# Editing a minibinder against a cupin barrel protein

The target is a Cupin 2 conserved barrel domain-containing protein from Xanthomonadaceae.

Target sequence: MTRFQLLAICLTATLATNAFAQDMAATAGDKARVVLDNARVRVIELNMPPGSSTGVHSHGDNLVVFLTGGSAVQTMADGTTKTIERKPGEVSWSDPVTHDTKNTGKSATRTLVIELKDAAP

Starting minibinder: MSEEELERAFRRLLEILLEVYDAIENNEGFPGLTDPEEREIALDVMRSLYIKVLRSYRRGDDFKEVLRDVVRRRQ

This is the structural model for those sequences.
């Protein structure tokens, strides 16, 4: 077995994993900070500069707590879009979804994304 | 799902909300949450969610449905 065969296998597995693993903690880069992660819940502190995007990601059931106001456009997997307007202190529920979120406002949007995990006792 | 299992799931939801609240209040879990106004908003929201979930629970409800309904009523 050559080193090229091992590299090809690893690359194929990596590409397949990347094609299905669309975690916002990865796609949003330094805009996302994981601040709590246990068997029951993950909380991400999200800081979205004006004009920035999360990247296409998937997540399960979650809440978004708006620490600031925010204006955004979400692009769904099927290409449809939603406009979002929120005030500080508002909360949004999201069912499992794959989407991209872009800050279309003039100020940074700061949120807590609270992901509810299944099967935790 | 048995009634006992549903009650256990509901208790777990309340514990999750309290755990998030405590992590924010402790500031050790949220080193980037330094703005006093944002911190107050976060704490108030978590407290409000806890109270509304507690008041809205109906025996036999799935805990995610309870929280989803509370949030979607837009308070």
């Amino acid at each position: 077995m050559t080193r090229f065969q091992l590299l090809a296998i690893c690359l194929t597995a990596t590409l397949a994993t990347n094609a299905f693993a669309q975690d916002m903690a990865a796609t949003a880069g330094d805009k996302a900070r994981v601040v709590l992660d246990n068997a029951r819940v993950r909380v991400i502190e999200l800081n979205m500069p004006p004009g920035s995007s999360t990247g296409v990601h998937s997540h399960g059931d979650n809440l978004v707590v708006f620490l600031t106001g925010g204006s955004a456009v979400q692009t769904m997997a099927d290409g449809t879009t939603k406009t979002i307007e929120r005030k500080p202190g508002e909360v949004s529920w999201s069912d499992p979804v794959t989407h991209d979120t872009k800050n279309t406002g003039k100020s940074a949007t700061r949120t807590l994304v609270i992901e509810l995990k299944d099967a935790a006792p | 799902m048995s009634e006992e299992e549903l009650e256990r799931a509901f208790r777990r939801l309340l514990e999750i909300l309290l755990e998030v609240y405590d992590a924010i209040e402790n500031n050790e879990g949220f080193p980037g949450l330094t703005d006093p106004e944002e911190r107050e908003i976060a704490l108030d929201v978590m407290r409000s969610l806890y109270i509304k979930v507690l008041r809205s629970y109906r025996r036999g409800d799935d805990f995610k449905e309870v929280l989803r309904d509370v949030v979607r009523r837009r308070q």

All structures and binding outcomes here are computed predictions, and none has been measured.

## 1. V20I

The template, meaning the best design so far, is initially the starting binder. Its Val20, in helix 1, rests against the target's Val43. Where is the V20I mutant predicted to land relative to the template?

Result: Below it. Ile20 keeps Val43 and also reaches the target's Ile114. The contacts alone do not explain the drop, though the extra carbon may crowd a site that already fits valine.

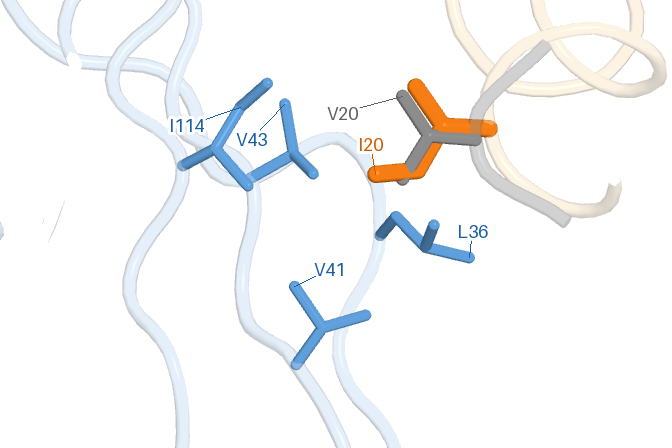
V20I beside target Leu36, Val41, Val43 and Ile114, with the old side chain gray, the new one orange and target residues blue. Here and below, any dashes link polar atoms that lie close in one sampled model; the text counts only contacts that most of the models share.

## 2. M46V

The binder's Met46, in helix 2, lies against the target's Ile114. How does M46V alter the way the binder is expected to recognise the target?

Result: Predicted recognition worsens. Val46 makes no lasting contact, although the binder's Val20 now meets Ile114. Methionine's long, flexible side chain probably spans a gap that a short, branched one cannot.

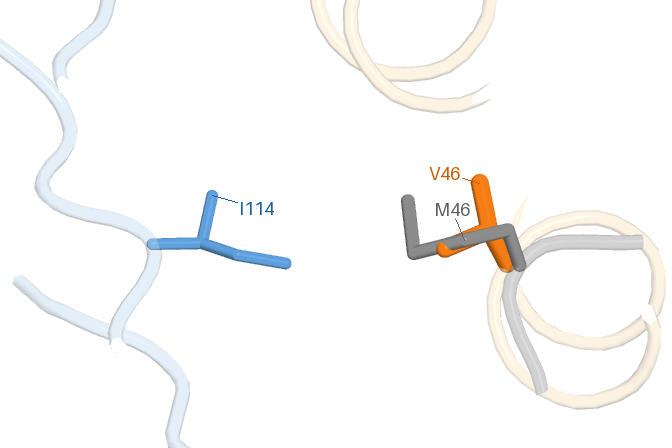
M46V with target Ile114.

## 3. V45D

Val45, in binder helix 2, sits on the target's Val65, Gly89 and Val91. Is the V45D mutant predicted to retain less affinity than the template?

Result: Yes, far less. The complex can no longer be modelled with confidence, so there are no new contacts to read. Pressing a carboxylate onto this nonpolar patch would likely strip it of water without supplying a compensating partner.

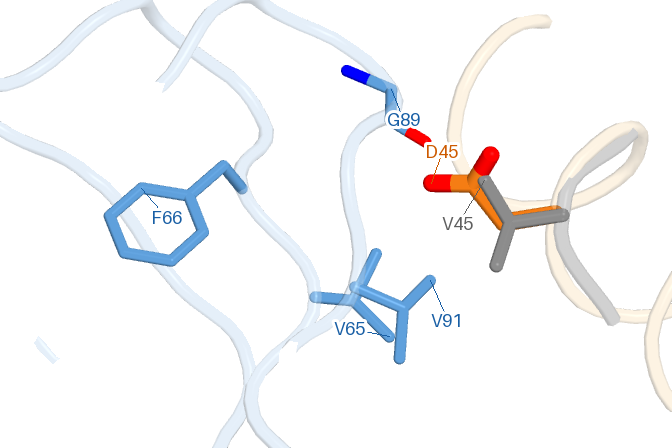
The V45D mutant laid onto the template's pose, with target Val65, Phe66, Gly89 and Val91.

## 4. R12E

Arg12, in binder helix 1, has no lasting contact with the target. Where do the predictions place the R12E mutant relative to the template?

Result: On par. Glu12 leans against the target's Arg40 without forming a salt bridge, and the binder's Pro31 settles against the target's Arg33. In this template, position 12 seems peripheral enough to accept either charge.

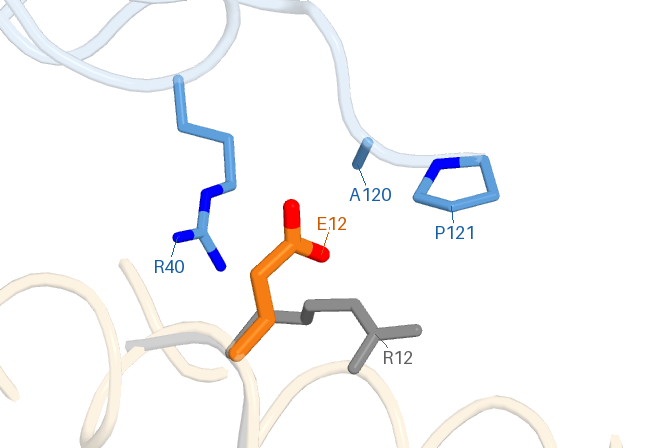
R12E with target Arg40, Ala120 and Pro121.

## 5. I41S

Ile41, in binder helix 2, nestles against Leu67 in a target loop. What does I41S do to modelled recognition of the target?

Result: It worsens sharply. Ser41 makes no persistent contact, and the binder shifts. Its Phe30, Glu38 and Val71 come away from the target's Val43, Leu67 and Trp93, respectively. Such scattered losses suggest that isoleucine's nonpolar bulk helps seat the whole binder.

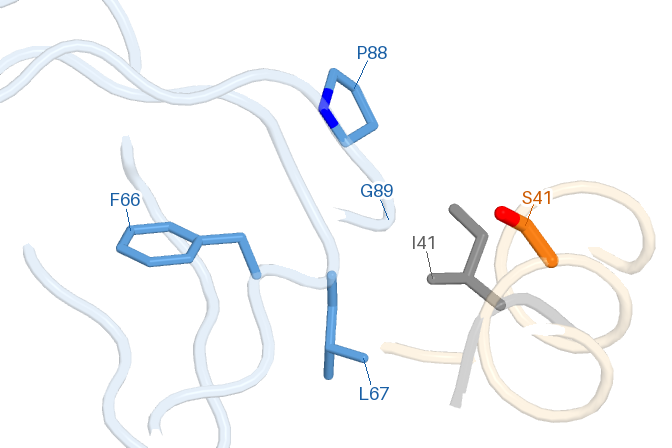
I41S with target Phe66, Leu67, Pro88 and Gly89.

## 6. K64N

Lys64, in binder helix 3, touches the target's Asp61 and forms salt bridges with both it and Asp118. Is the K64N mutant expected to retain less affinity than the template?

Result: No, its predicted affinity is about the same. Asn64 has no regular partner on the target. The binder's Arg8 and Val20 pick up the target's Pro121 and Ile114, while binder Val71 leaves target Ser92. The salt bridges may be worth little because water competes well for charges on exposed loops.

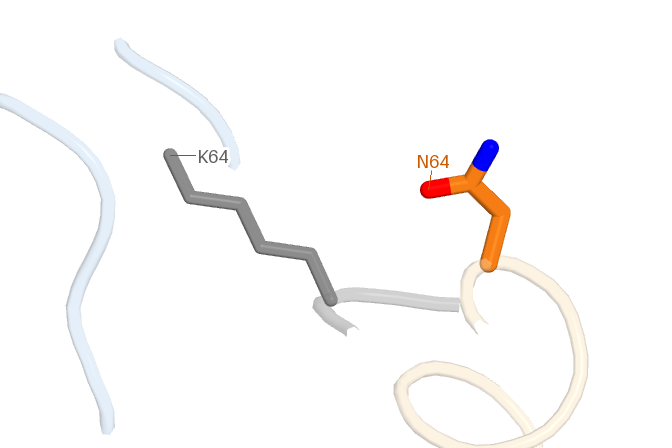
K64N with the old binder laid onto the new pose and no target residue near enough to draw.

## 7. I41D

This edit puts an acidic side chain in place of the binder's Ile41, which contacts the target's Leu67. Where does the I41D mutant land in the predictions?

Result: Far below the template. No reliable binding arrangement emerges. Aspartate, like serine, is shorter and more polar than isoleucine, so the two outcomes together point to a need for a substantial hydrophobic side chain here.

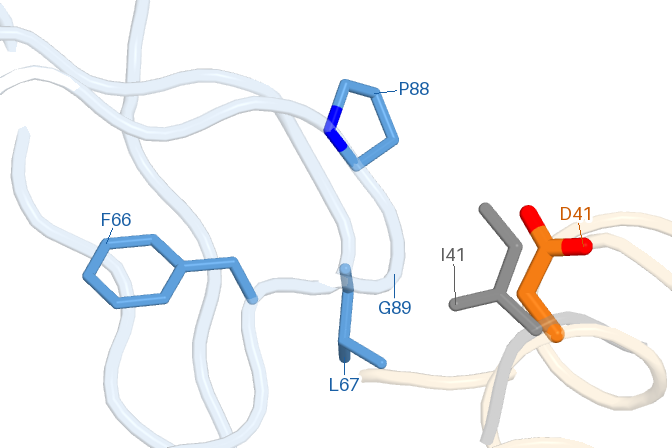
The I41D mutant laid onto the template's pose, with target Phe66, Leu67, Pro88 and Gly89.

## 8. K64D

This edit reverses the charge of the binder's Lys64, the salt-bridge partner of the target's Asp61 and Asp118. How does K64D alter predicted recognition?

Result: Recognition is essentially unchanged. Asp64 stays clear of the target. Binder Val20 gains target Ile114, and binder Arg68 stops resting on target Trp93. The short aspartate probably sits too far from the target's acids to be strongly repelled. As with asparagine, the lysine appears dispensable.

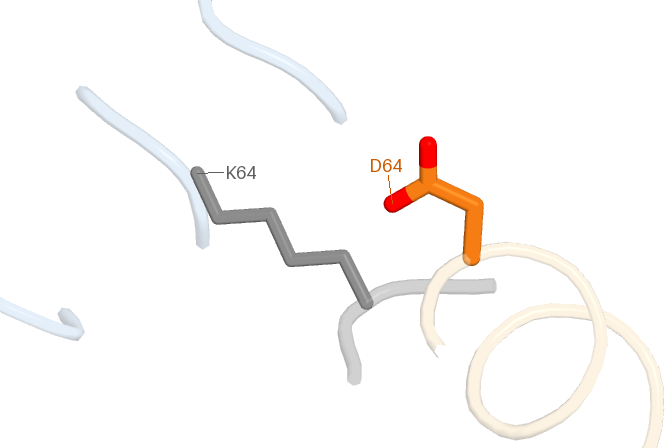
K64D with the old binder laid onto the new pose and no target residue within drawing range.

## 9. V20R

Here the binder's Val20, which touches the target's Val43, becomes long and positively charged. Is the V20R mutant predicted to retain less affinity than the template?

Result: Yes, much less. Arg20 reaches the target's Val35 and forms a salt bridge with its Glu45, but the binder moves. Binder Ile16 leaves target Arg40 and Val41, and binder Glu19 loses its hydrogen bond to target Asn38. Instead, the binder's Met1 and Ala9 meet the target's Arg40 loop. The new salt bridge apparently cannot repay the displacement of helix 1. Both larger residues tried at position 20 fare worse than valine, suggesting limited room.

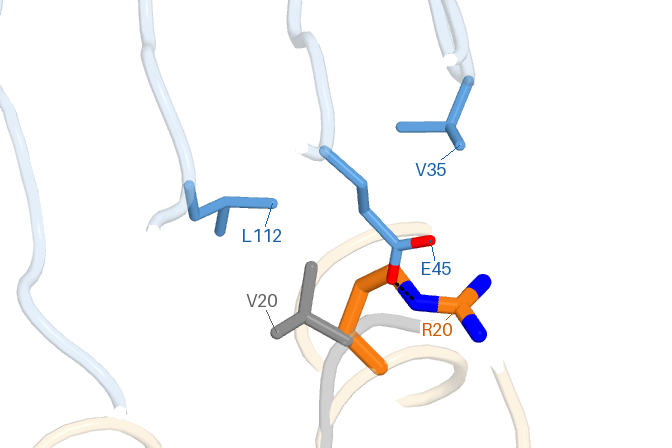
V20R with the old binder laid onto the new pose, showing target Val35, Glu45 and Leu112.

## 10. I16L

Ile16, in binder helix 1, lies against the target's Arg40 and Val41. Where is the I16L mutant expected to land relative to the template?

Result: Below it. Leu16 keeps these partners and adds the target's Leu116, while binder Val20 and Arg74 gain target Val41 and Val91. These gains do not account for the decline. Leucine branches farther from the backbone than isoleucine and may simply fit less well.

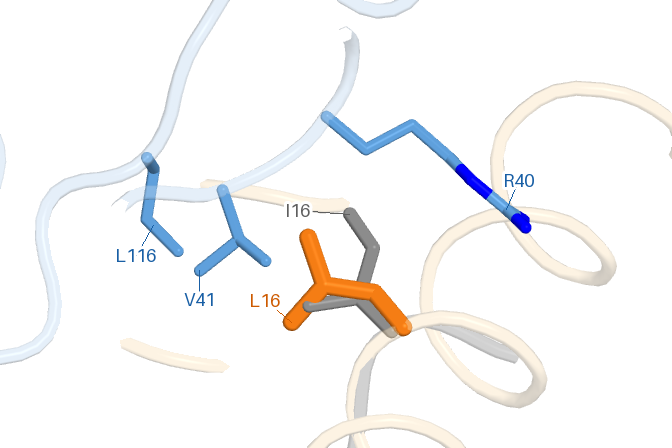
I16L with target Arg40, Val41 and Leu116.

## 11. R68S

Arg68, in binder helix 3, rests on the target's Trp93 and forms a salt bridge with its Asp95. How does R68S change recognition in the model?

Result: Predicted recognition stays about the same. Ser68 keeps neither interaction, and binder Val71 slips off target Ser92. The arginine may be redundant, since in the template the binder's Leu67 also covers Trp93 and its Arg72 also pairs with Asp95.

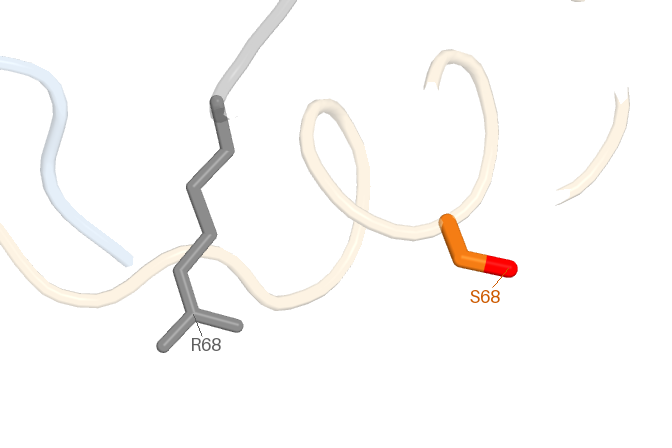
R68S with the old binder laid onto the new pose and no target residue close enough to show.

## 12. F30D

Phe30, in the binder loop between helices 1 and 2, covers the target's Val35, Val43 and Leu112. Is the F30D mutant expected to retain less affinity than the template?

Result: No, it is predicted to hold more, and it becomes the template. Asp30 itself makes no consistent contact. Binder Val20 gains target Val41 and Ile114, and binder Met1 gains target Pro121, while binder Ile41 loses target Leu67. Removing the bulky ring may let helix 1 settle better, or aspartate may suit the loop's shape. The contacts do not decide between these explanations.

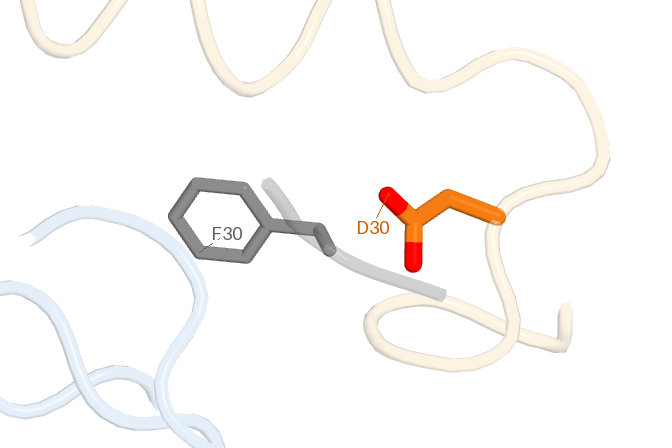
F30D with the old binder laid onto the new pose and no target residue near enough to appear.

## 13. R74H

In the template, which now carries F30D, Arg74 of helix 3 donates a hydrogen bond to the backbone of the target's Gly89. Where is the R74H mutant predicted to land?

Result: On par with the template, which stays as it is. His74 preserves the bond and also touches the target's Val91, while binder Arg12 loses contact with target Arg40. Either side chain can donate a hydrogen bond, which probably makes them interchangeable here.

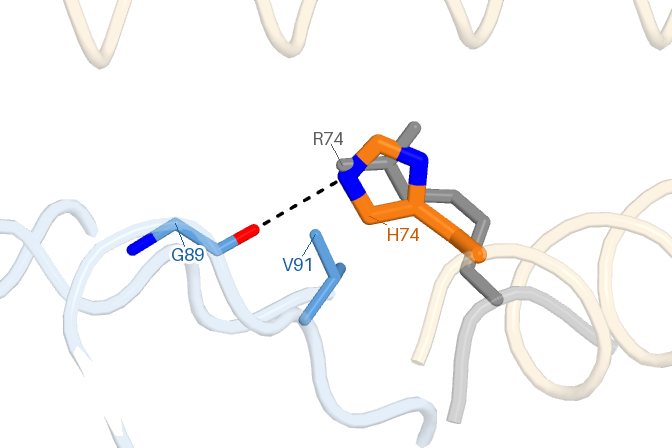
R74H with target Gly89 and Val91.

## 14. V71I

Val71, in binder helix 3, sits on the target strand formed by Val91, Ser92 and Trp93. How does V71I alter predicted recognition?

Result: Recognition worsens greatly. Ile71 keeps those contacts and adds the target's Leu63. However, the binder's Arg74 and Gln75 lose their hydrogen bonds to the backbone of target Gly89 and Val91, and binder Met1 leaves target Pro121. The extra carbon plausibly props the end of helix 3 away from the strand.

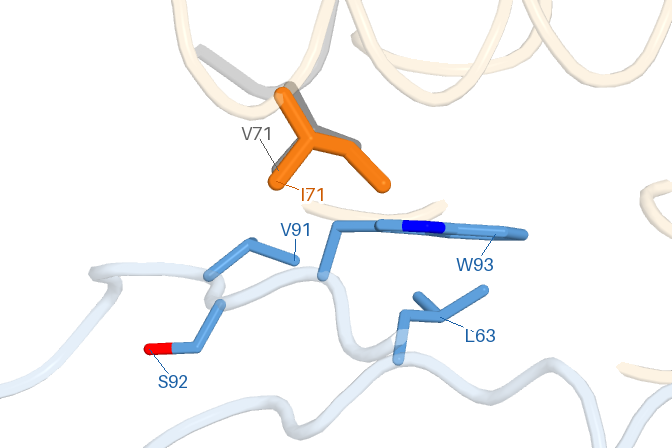
V71I with target Leu63, Val91, Ser92 and Trp93.

## 15. P31M

Pro31, next to Asp30 in the binder loop, makes a backbone hydrogen bond with the target's Arg33. Is the P31M mutant predicted to retain less affinity than the template?

Result: No, it is expected to hold more, and it takes over as the template. Met31 lies against the target's Val35, perhaps covering nonpolar surface vacated by Phe30. Binder Arg12 and Ile16 gain target Ala119 and Leu116. Meanwhile, binder Met1, Ala23 and Leu33 lose target Pro121, Leu36 and Glu45, respectively. Replacing proline also frees the backbone, which may contribute.

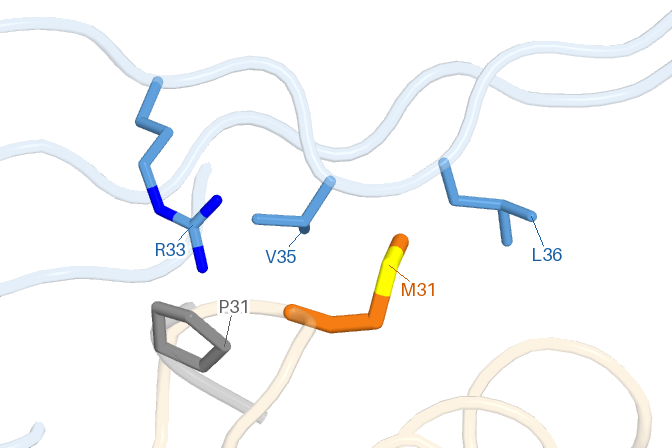
P31M with the old binder laid onto the new pose, showing target Arg33, Val35 and Leu36.

## 16. R12E

With F30D and P31M in place, the binder's Arg12 touches the target's Arg40 and Ala119 and donates a hydrogen bond to the backbone of its Asp118. Where is the R12E mutant predicted to land relative to this template?

Result: Far below it. Glu12 only grazes Arg40. Binder Ile16 loses target Leu116, and binder Arg74 loses its bond to target Gly89, although binder Lys64 gains a salt bridge with Asp118. Glutamate cannot replace arginine as a hydrogen-bond donor. The same edit is neutral in mutant 4, probably because Arg12 is not yet engaged there.

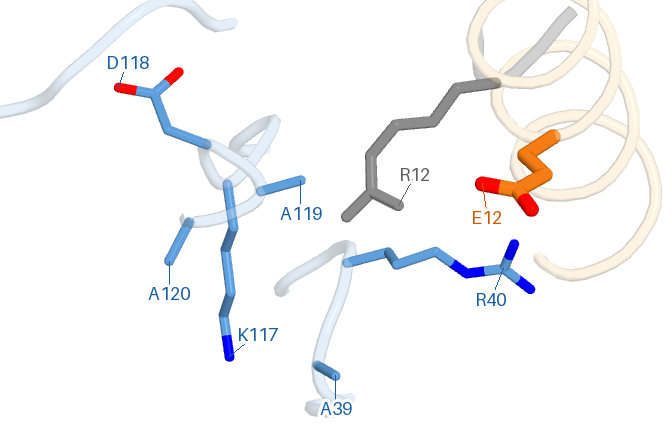
R12E with target Arg40, Asp118, Ala119 and their neighbours.

## What the target wants from a binder

The best design carries F30D and P31M. It is predicted to bind far better than the starting binder, with a confidently modelled interface.

Final sequence: MSEEELERAFRRLLEILLEVYDAIENNEGDMGLTDPEEREIALDVMRSLYIKVLRSYRRGDDFKEVLRDVVRRRQ

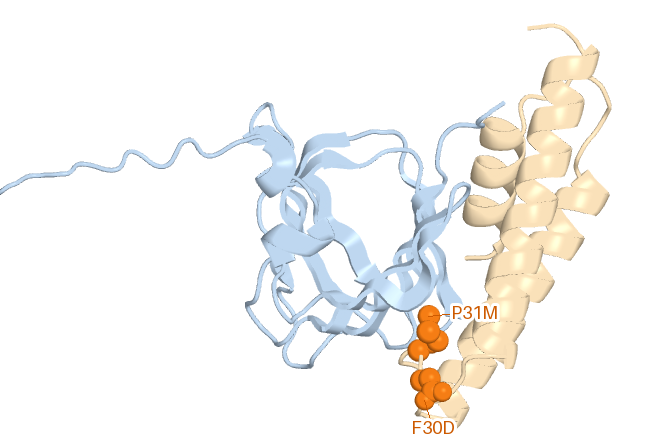
The final complex, with the target pale blue, the binder pale orange and the side chains changed from the start as orange spheres.

The predictions favor closely fitted hydrophobic side chains across the target's strands. In helix 1, that means Ile16 against target Val41 and Leu116, and Val20 against target Val43 and Ile114. In helix 2, it means Ile41 by target Leu67, Val45 on target Val65 and Gly89, and the reach of Met46 to target Ile114. In helix 3, it means Val71 on the target stretch from Val91 to Trp93.

In the binder loop, the predictions prefer aspartate to phenylalanine at position 30, followed by methionine at 31 facing target Val35. With that loop in place, they favor Arg12 bonding to the backbone of target Asp118. Binder position 74 accepts arginine or histidine as a donor to target Gly89, and the salt bridges of binder Lys64 and Arg68 each appear optional.

The changes to avoid, by these predictions, are small polar or acidic residues at binder position 41, an acid at 45, and an acid at 12 once its arginine is engaged. Extra bulk at 20 or 71, a shorter side chain at 46 and leucine at 16 are also disfavored. On this surface, the fit of a side chain appears to matter more than how many target residues it touches.